# A minibinder against an ArnR1-like winged helix-turn-helix protein

The target is an ArnR1-like winged helix-turn-helix domain-containing protein from Nitrososphaerota.

Target sequence: MEGGLKMPNNNRTHISIIADILDTARQYSYEGYDEGAPVTHLIRKANVPHRRLSSIVSELKAYGLLSEAPDSKYRISEKGMEFLNSYNQFKGFAESFGLKV

Starting binder: SELEEYEEKLEEYYRIQKVLKIILPILKKLIEEYEEDEELTEEEEEELEELKEEYKKLKKLKKKLKELIPKVEPEVEELEAEDDDGKGDKNN

Backbone model:
Amino acid sequence: MEGGLKMPNNNRTHISIIADILDTARQYSYEGYDEGAPVTHLIRKANVPHRRLSSIVSELKAYGLLSEAPDSKYRISEKGMEFLNSYNQFKGFAESFGLKV
Amino acid sequence: SELEEYEEKLEEYYRIQKVLKIILPILKKLIEEYEEDEELTEEEEEELEELKEEYKKLKKLKKKLKELIPKVEPEVEELEAEDDDGKGDKNN
């Protein structure tokens, strides 16, 4: 019996976490009330410690995939949209070489 | 057509290359931040090792992609040249 720990907990790649963050921001763009995803929703979707989320978001901003909007919200950029579209092809390509991403 | 197939494959490779050019530096920065931390928990050490492994796999993929692109580019150039024989670039 495992001592209360879950099954192995490393089933997500970092690139998939990044894609989830960008996708969450994209979904909020389509709803139209506020432009951008609240950081609390990015934290929940990414399911990583806030400190690590902050590092990831900082890098996504530096590479122009996210932009910061008022009230601690984040919008996906045009580059972020292009990244998400290309990510699906990337995932298929990587899997064809036997790499889990 | 054959030309269209090669063009689509080449565009796919360039898009994947774009993804890798963005993600690899981000992962490298995250690795550096982990390694600079004062003290890592056992959980954080495991996550760092997984991150390093992910980085290595993606670098390998980037290298494979750089080997694949030159195999396709000449075919596109050759087929395009044959396709454009009839175009006049003449002025008036």

All structures and binding outcomes here were predicted by computer, and none was measured.

## The target's aromatic patch and the interface rim

Trial 1 introduced p.Leu61Tyr in the binder's second helix, where leucine lay against the target's Phe90, Phe93, Ala94 and Phe97. The design ranked level with its parent, the best design so far, and was not kept. Tyrosine retained Phe90 and Phe97 and reached the target's Leu99, while the binder's Lys64, Leu65 and Leu68 lost contacts. The larger ring apparently rearranged the packing without improving it.

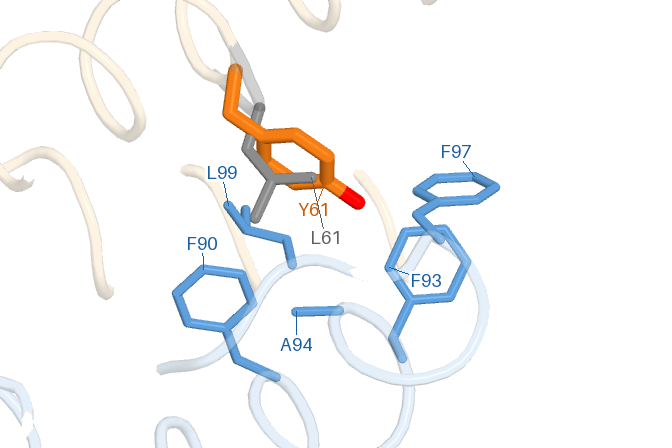
The site of p.Leu61Tyr with target Phe90, Phe93, Ala94, Phe97 and Leu99; close-ups show the old side chain gray, the new one orange and target residues blue. Dashes in these pictures mark polar contacts in a single prediction; a bond that most other predictions lack is treated as absent in the text.

In trial 2, p.Glu46Tyr replaced a second-helix glutamate that only grazed the target's Asn10. The predicted effect was neutral, so the parent stayed. Tyrosine met the target's Met7, a peripheral contact that seemed to add little.

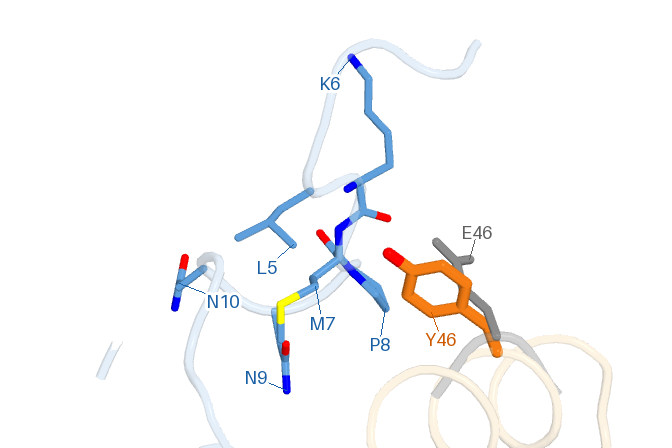
The site of p.Glu46Tyr with target residues Leu5 through Asn10.

Trial 3, p.Ile22Val, shortened a first-helix side chain resting on the target's Leu65 and Phe83. The ranking held steady and the parent remained. Valine kept only Phe83, suggesting that the Leu65 contact was dispensable.

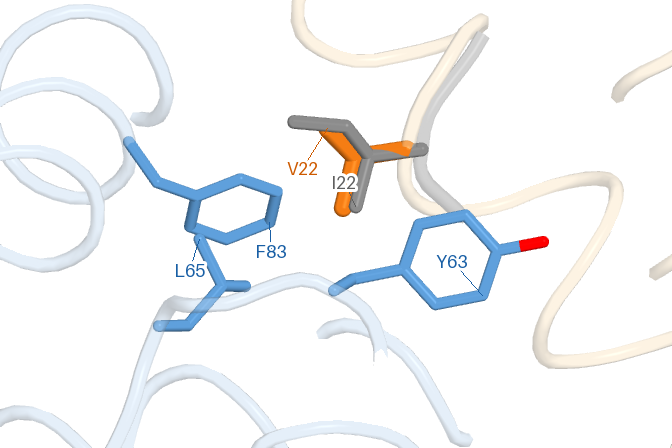
The site of p.Ile22Val with target Tyr63, Leu65 and Phe83.

Trial 4 made p.Arg15Asn in the first helix, where arginine leaned on the target's Gln89. It ranked alongside the parent and was set aside. Asparagine touched the target's Ser86 and hydrogen-bonded to Gln89, so a short amide seemed to suit this polar spot as well as a long cation.

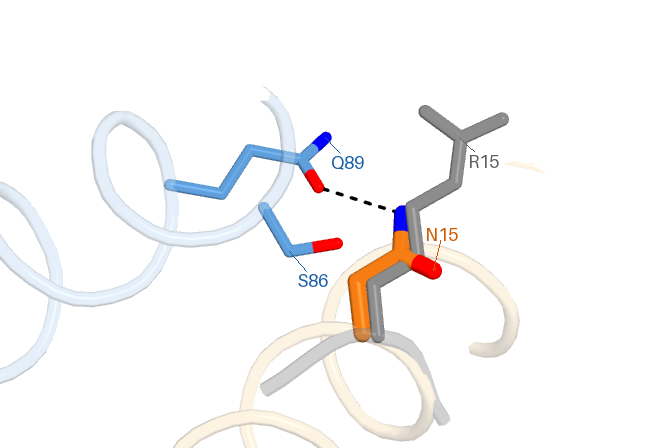
The site of p.Arg15Asn with target Ser86 and Gln89.

## Around the target's Ile15, Phe90 and Phe93

Trial 5 tested p.Ile23Arg at a first-helix position nestled against the target's Ile15 and Ile18. The predicted effect was strongly negative, and the mutation was discarded. The binder could no longer be placed on the target with confidence. A likely cause was the cost of burying a long, charged side chain among hydrocarbons, away from water.

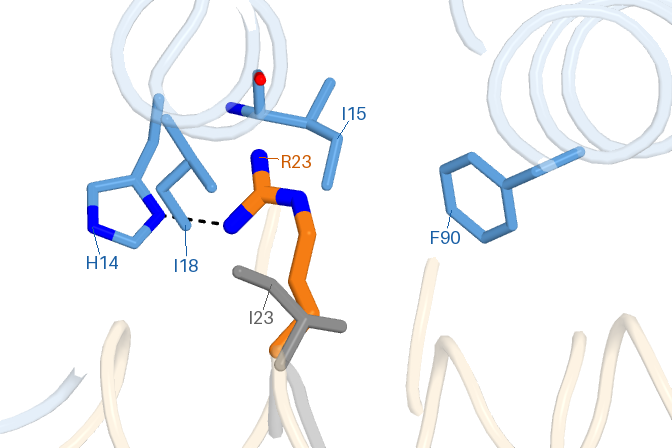
The site of p.Ile23Arg with target His14, Ile15, Ile18 and Phe90.

In trial 6, p.Glu50Gln removed the charge from a second-helix residue that brushed the target's Asn10. The ranking did not shift, nor did the parent. Glutamine found no lasting partner, as might be expected outside the main interface.

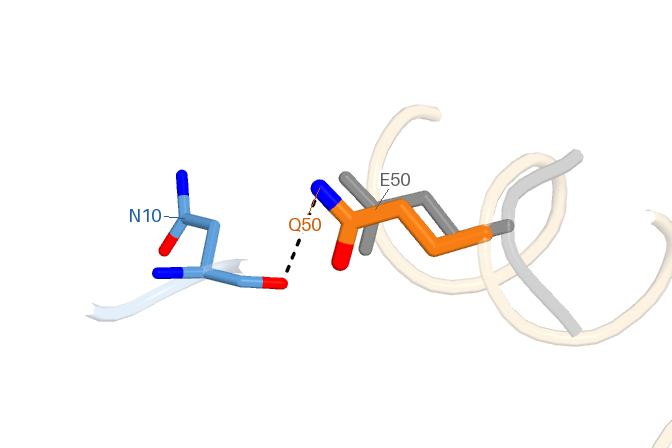
The site of p.Glu50Gln with target Asn10.

Trial 7 combined p.Glu46Met + p.Glu50Met + p.Leu58Met. Both glutamates had skimmed the target's Asn10, while the leucine sat against its Phe90. The combination tied with the parent and was not adopted. Met46 made no stable contact, Met50 met the target's Asn11, and Met58 bridged its Ile15 and Phe90. Methionine probably preserved the nonpolar role of leucine at position 58.

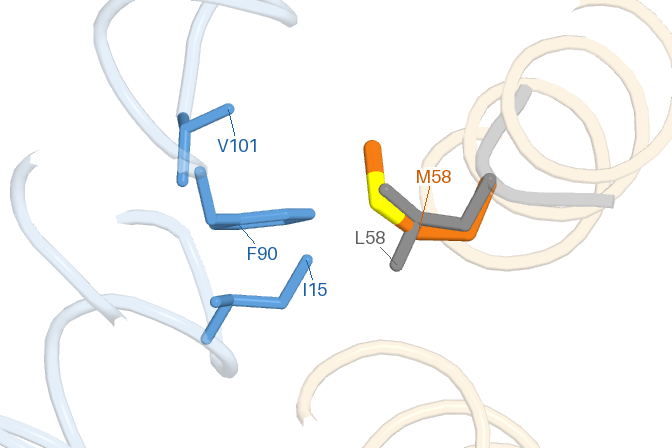
The site of p.Leu58Met with target Ile15, Phe90 and Val101.

Trial 8, p.Ile16Ser, changed a first-helix residue lying against the target's Phe90 and Phe93. This design ranked higher and became the parent. Serine still touched both rings, and Phe93 gained the binder's Glu12 as a neighbor while losing its Leu68. The contacts alone do not explain the gain, though a smaller side chain may have relieved crowding.

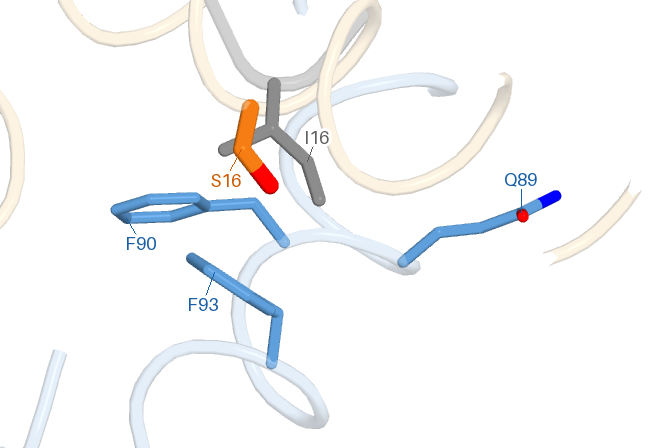
The site of p.Ile16Ser with target Gln89, Phe90 and Phe93.

Trial 9 applied p.Leu65Lys to a second-helix leucine that also contacted the target's Phe93. The predicted effect was negative, so leucine stayed. Lysine made no persistent contact, presumably because its charged tip favored water and left the ring less covered.

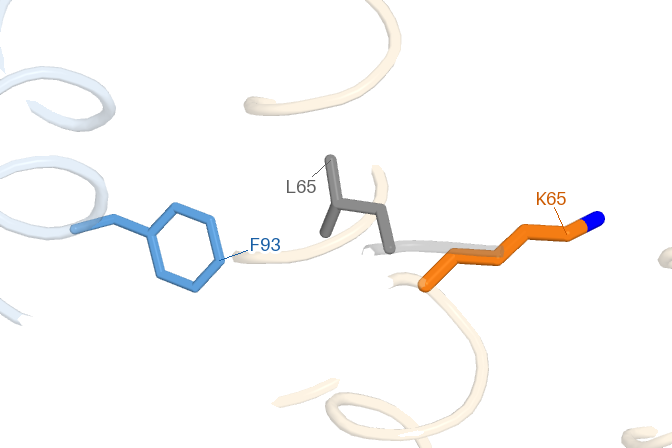
The site of p.Leu65Lys with target Phe93.

## From the target's His14 to its C-terminal region

Trial 10 joined p.Ile23Leu + p.Glu43Gln + p.Glu54Met. In the parent, Ile23 touched the target's Ile15 and Phe83, and Glu43 its Leu5. Glu54 lay against the target's Thr13 and His14, hydrogen-bonding to the His14 side chain and the backbone of His14 and Ile15. The design ranked lower and was dropped.

Leu23 kept only Ile15, Gln43 lost contact, and Met54 met the target's Ile15 and Val101 without the hydrogen bonds. A carboxylate suits the exposed backbone NH groups at the start of a helix, and methionine is a poor substitute. That loss was a plausible cause, although the mutations were not separated.

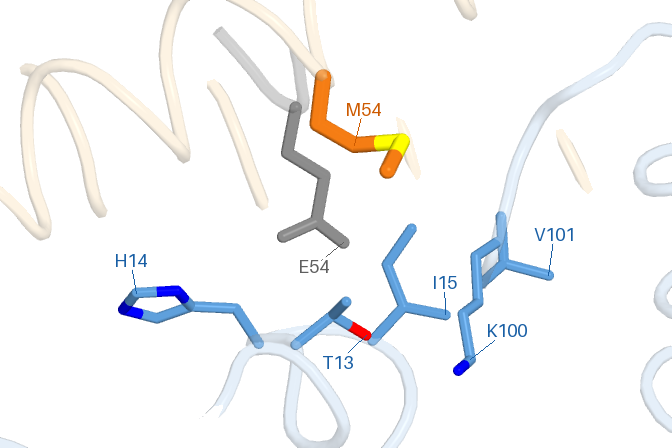
The site of p.Glu54Met with target Thr13, His14, Ile15, Lys100 and Val101.

Trial 11 comprised p.Arg15Lys + p.Val19Ile + p.Glu50Lys. Arg15 had hydrogen-bonded to the target's Gln89, Val19 had sat among its Phe83, Ser86 and Phe90, and Glu50 had grazed its His14. With no real change in rank, the parent was retained. Lys15 touched Ser86 and Gln89 without the hydrogen bond, Ile19 additionally reached the target's Tyr87, and Lys50 met its Asn11. The conservative replacements at 15 and 19 probably did much the same jobs as before.

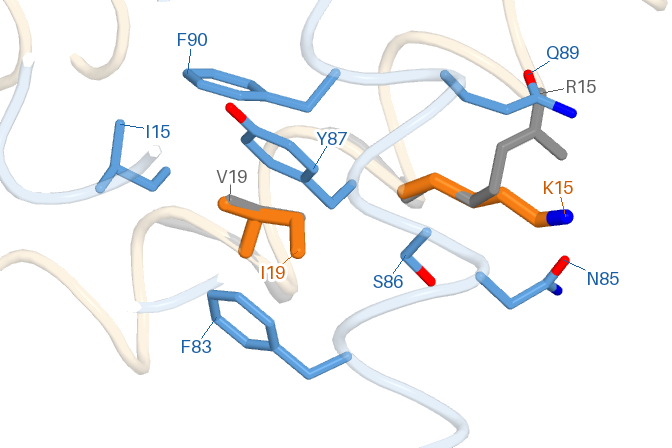
The sites of p.Val19Ile and p.Arg15Lys with target Phe83, Ser86, Tyr87, Gln89 and Phe90.

Trial 12 made p.Leu30Ala + p.Leu51Ala + p.Lys57Tyr. Leu30 had contacted the target's Ser55 and Ile56, Leu51 its His14, and Lys57 its Leu99. The design ranked far lower and was abandoned. Ala30 scarcely reached His14, Ala51 lost contact, and Tyr57 stayed on Leu99. Trimming both leucines may have weakened the interface or the packing between the binder's helices, but tyrosine could also have contributed.

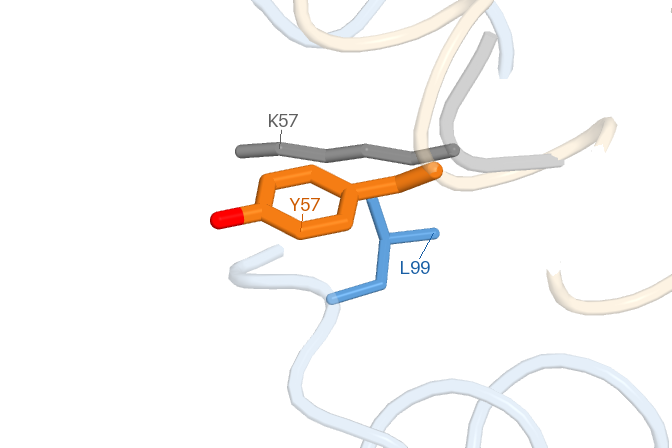
The site of p.Lys57Tyr with target Leu99.

In trial 13, the mutations were p.Leu27Pro + p.Glu46Phe + p.Leu61Gln. Leu27 had lightly touched the target's His14 and Ile18, Glu46 had no regular partner, and Leu61 had covered the target's Phe90, Phe93, Ala94 and Phe97. The predicted effect was sharply negative, leaving the parent in place. Neither Pro27 nor Phe46 held a contact, and Gln61 touched only the target's Leu99. Proline interrupts a helix's backbone hydrogen bonds, and a polar amide is ill matched to phenylalanines, so either could have been responsible.

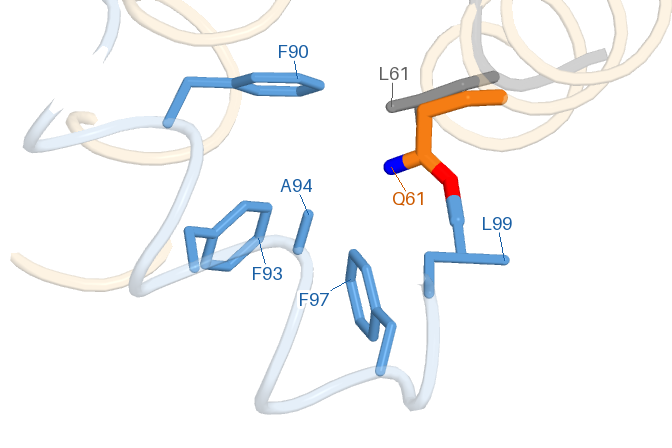
The site of p.Leu61Gln with target Phe90, Phe93, Ala94, Phe97 and Leu99.

## The target's Tyr63 flank and aromatic patch

Trial 14 brought together p.Arg15Asn + p.Ile26Met + p.Glu46Trp. Arg15 had hydrogen-bonded to the target's Gln89, Ile26 had rested on its Tyr63, and Glu46 had no consistent contact. The predicted effect was positive, and all three mutations passed into the new parent.

Asn15 hydrogen-bonded to the target's Ser86 while still touching Gln89, Met26 spanned its Glu59, Leu60 and Tyr63, and Trp46 found no stable partner. The binder's Glu12 also gained a hydrogen bond to the backbone of target Phe93. A subtle reseating of the first helix may have helped, but no single mutation could be credited; p.Arg15Asn alone had been neutral in an earlier parent.

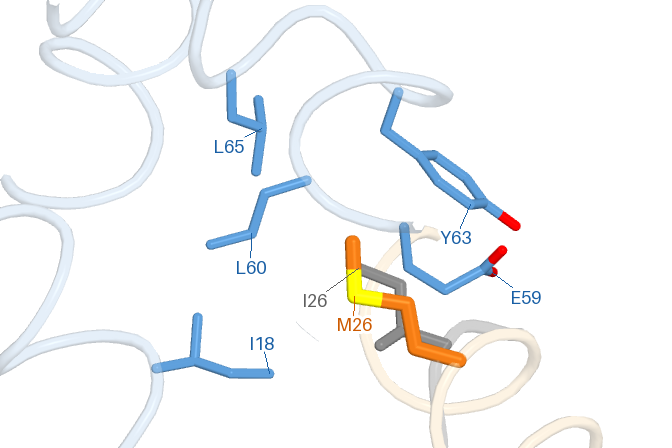
The site of p.Ile26Met with target Ile18, Glu59, Leu60, Tyr63 and Leu65.

Trial 15, p.Leu61Ala, truncated the leucine then touching the target's Phe90, Phe93, Ala94, Phe97 and Leu99. Its rank was essentially unchanged, and it was not carried forward. Alanine reached only Phe90, while the binder's Lys64 picked up Phe93. Given the similar result with tyrosine, this position seemed tolerant of size despite leucine's broad contact.

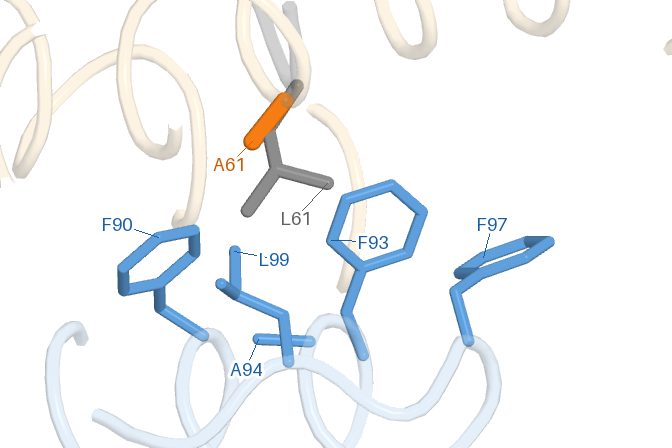
The site of p.Leu61Ala with target Phe90, Phe93, Ala94, Phe97 and Leu99.

Trial 16 repeated p.Glu50Gln, now in a parent whose Glu50 had no lasting target contact. The predicted effect was negligible, and glutamate stayed. Glutamine was equally unengaged, again suggesting that charge mattered little here.

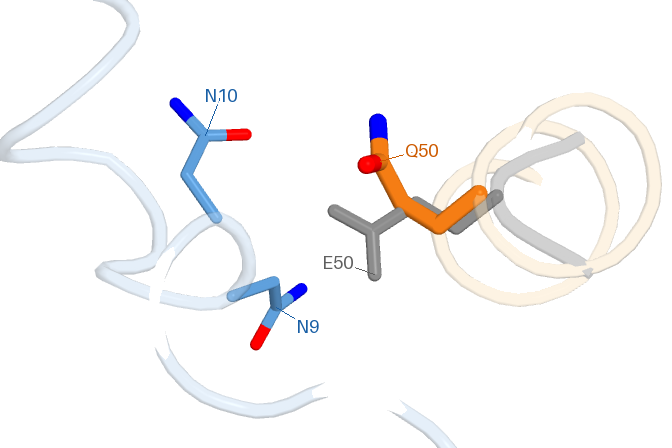
The site of p.Glu50Gln with target Asn9 and Asn10.

Trial 17, p.Met26Gly, removed the side chain lying across the target's Glu59, Leu60 and Tyr63. The design ranked about even with the parent, which was kept. Glycine merely brushed Glu59, and the binder's Lys29 lost its contact with that residue. The contacts do not explain this tolerance, which cast doubt on methionine's reach as the source of the gain in trial 14.

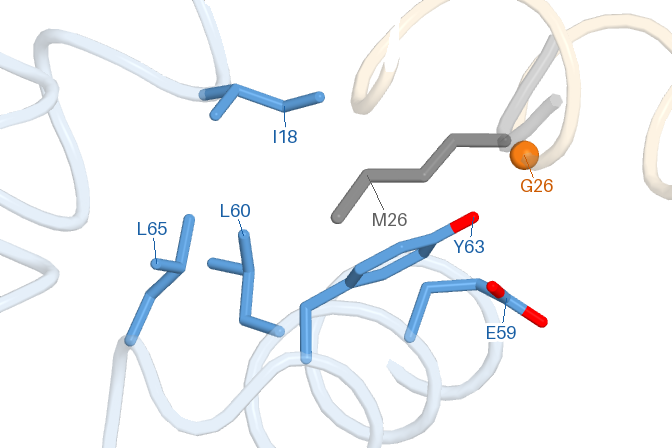
The site of p.Met26Gly with target Ile18, Glu59, Leu60, Tyr63 and Leu65.

## What the target asks of a binder

The best design came from trial 14 and carried p.Arg15Asn + p.Ile16Ser + p.Ile26Met + p.Glu46Trp. It ranked far higher than the start, with a confidently predicted interface.

Final binder: SELEEYEEKLEEYYNSQKVLKIILPMLKKLIEEYEEDEELTEEEEWELEELKEEYKKLKKLKKKLKELIPKVEPEVEELEAEDDDGKGDKNN

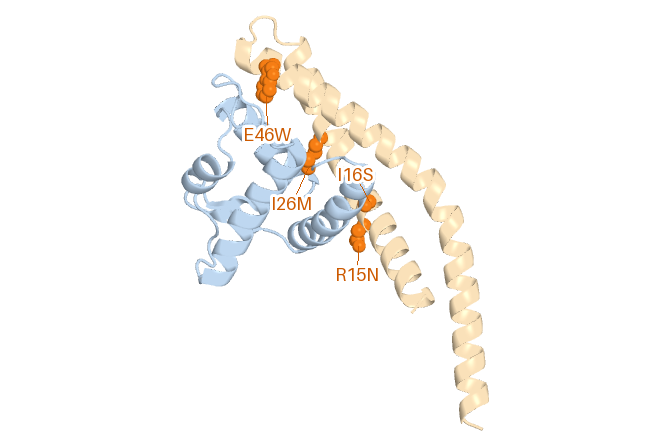
The whole final complex, with the target pale blue, the binder pale orange and side chains that differ from the start as orange spheres.

The predictions favored nonpolar cover over the target's Ile15, Phe83, Phe90 and Phe93, supplied by the binder's Val19, Leu20, Ile23, Leu58 and Leu65. At binder position 16, small serine was preferred to isoleucine, the only gain traced to a single mutation.

Around this core, the modelled binder placed Asn15 by the target's Ser86 and Glu54 by its His14 and Ile15 backbone. The binder's Asp37, Glu44 and Glu47 formed salt bridges with the target's Arg51 and Arg52, although these were never tested. Binder positions 46 and 50 accepted varied chemistry, and 22, 26 and 61 tolerated smaller side chains.

The clearest predicted liabilities were arginine at binder position 23 and lysine at 65, both charges facing hydrophobic surface. Evidence from combined mutations also argued, less firmly, against removing Glu54, shrinking Leu30 and Leu51 together, or introducing proline at 27 or glutamine at 61.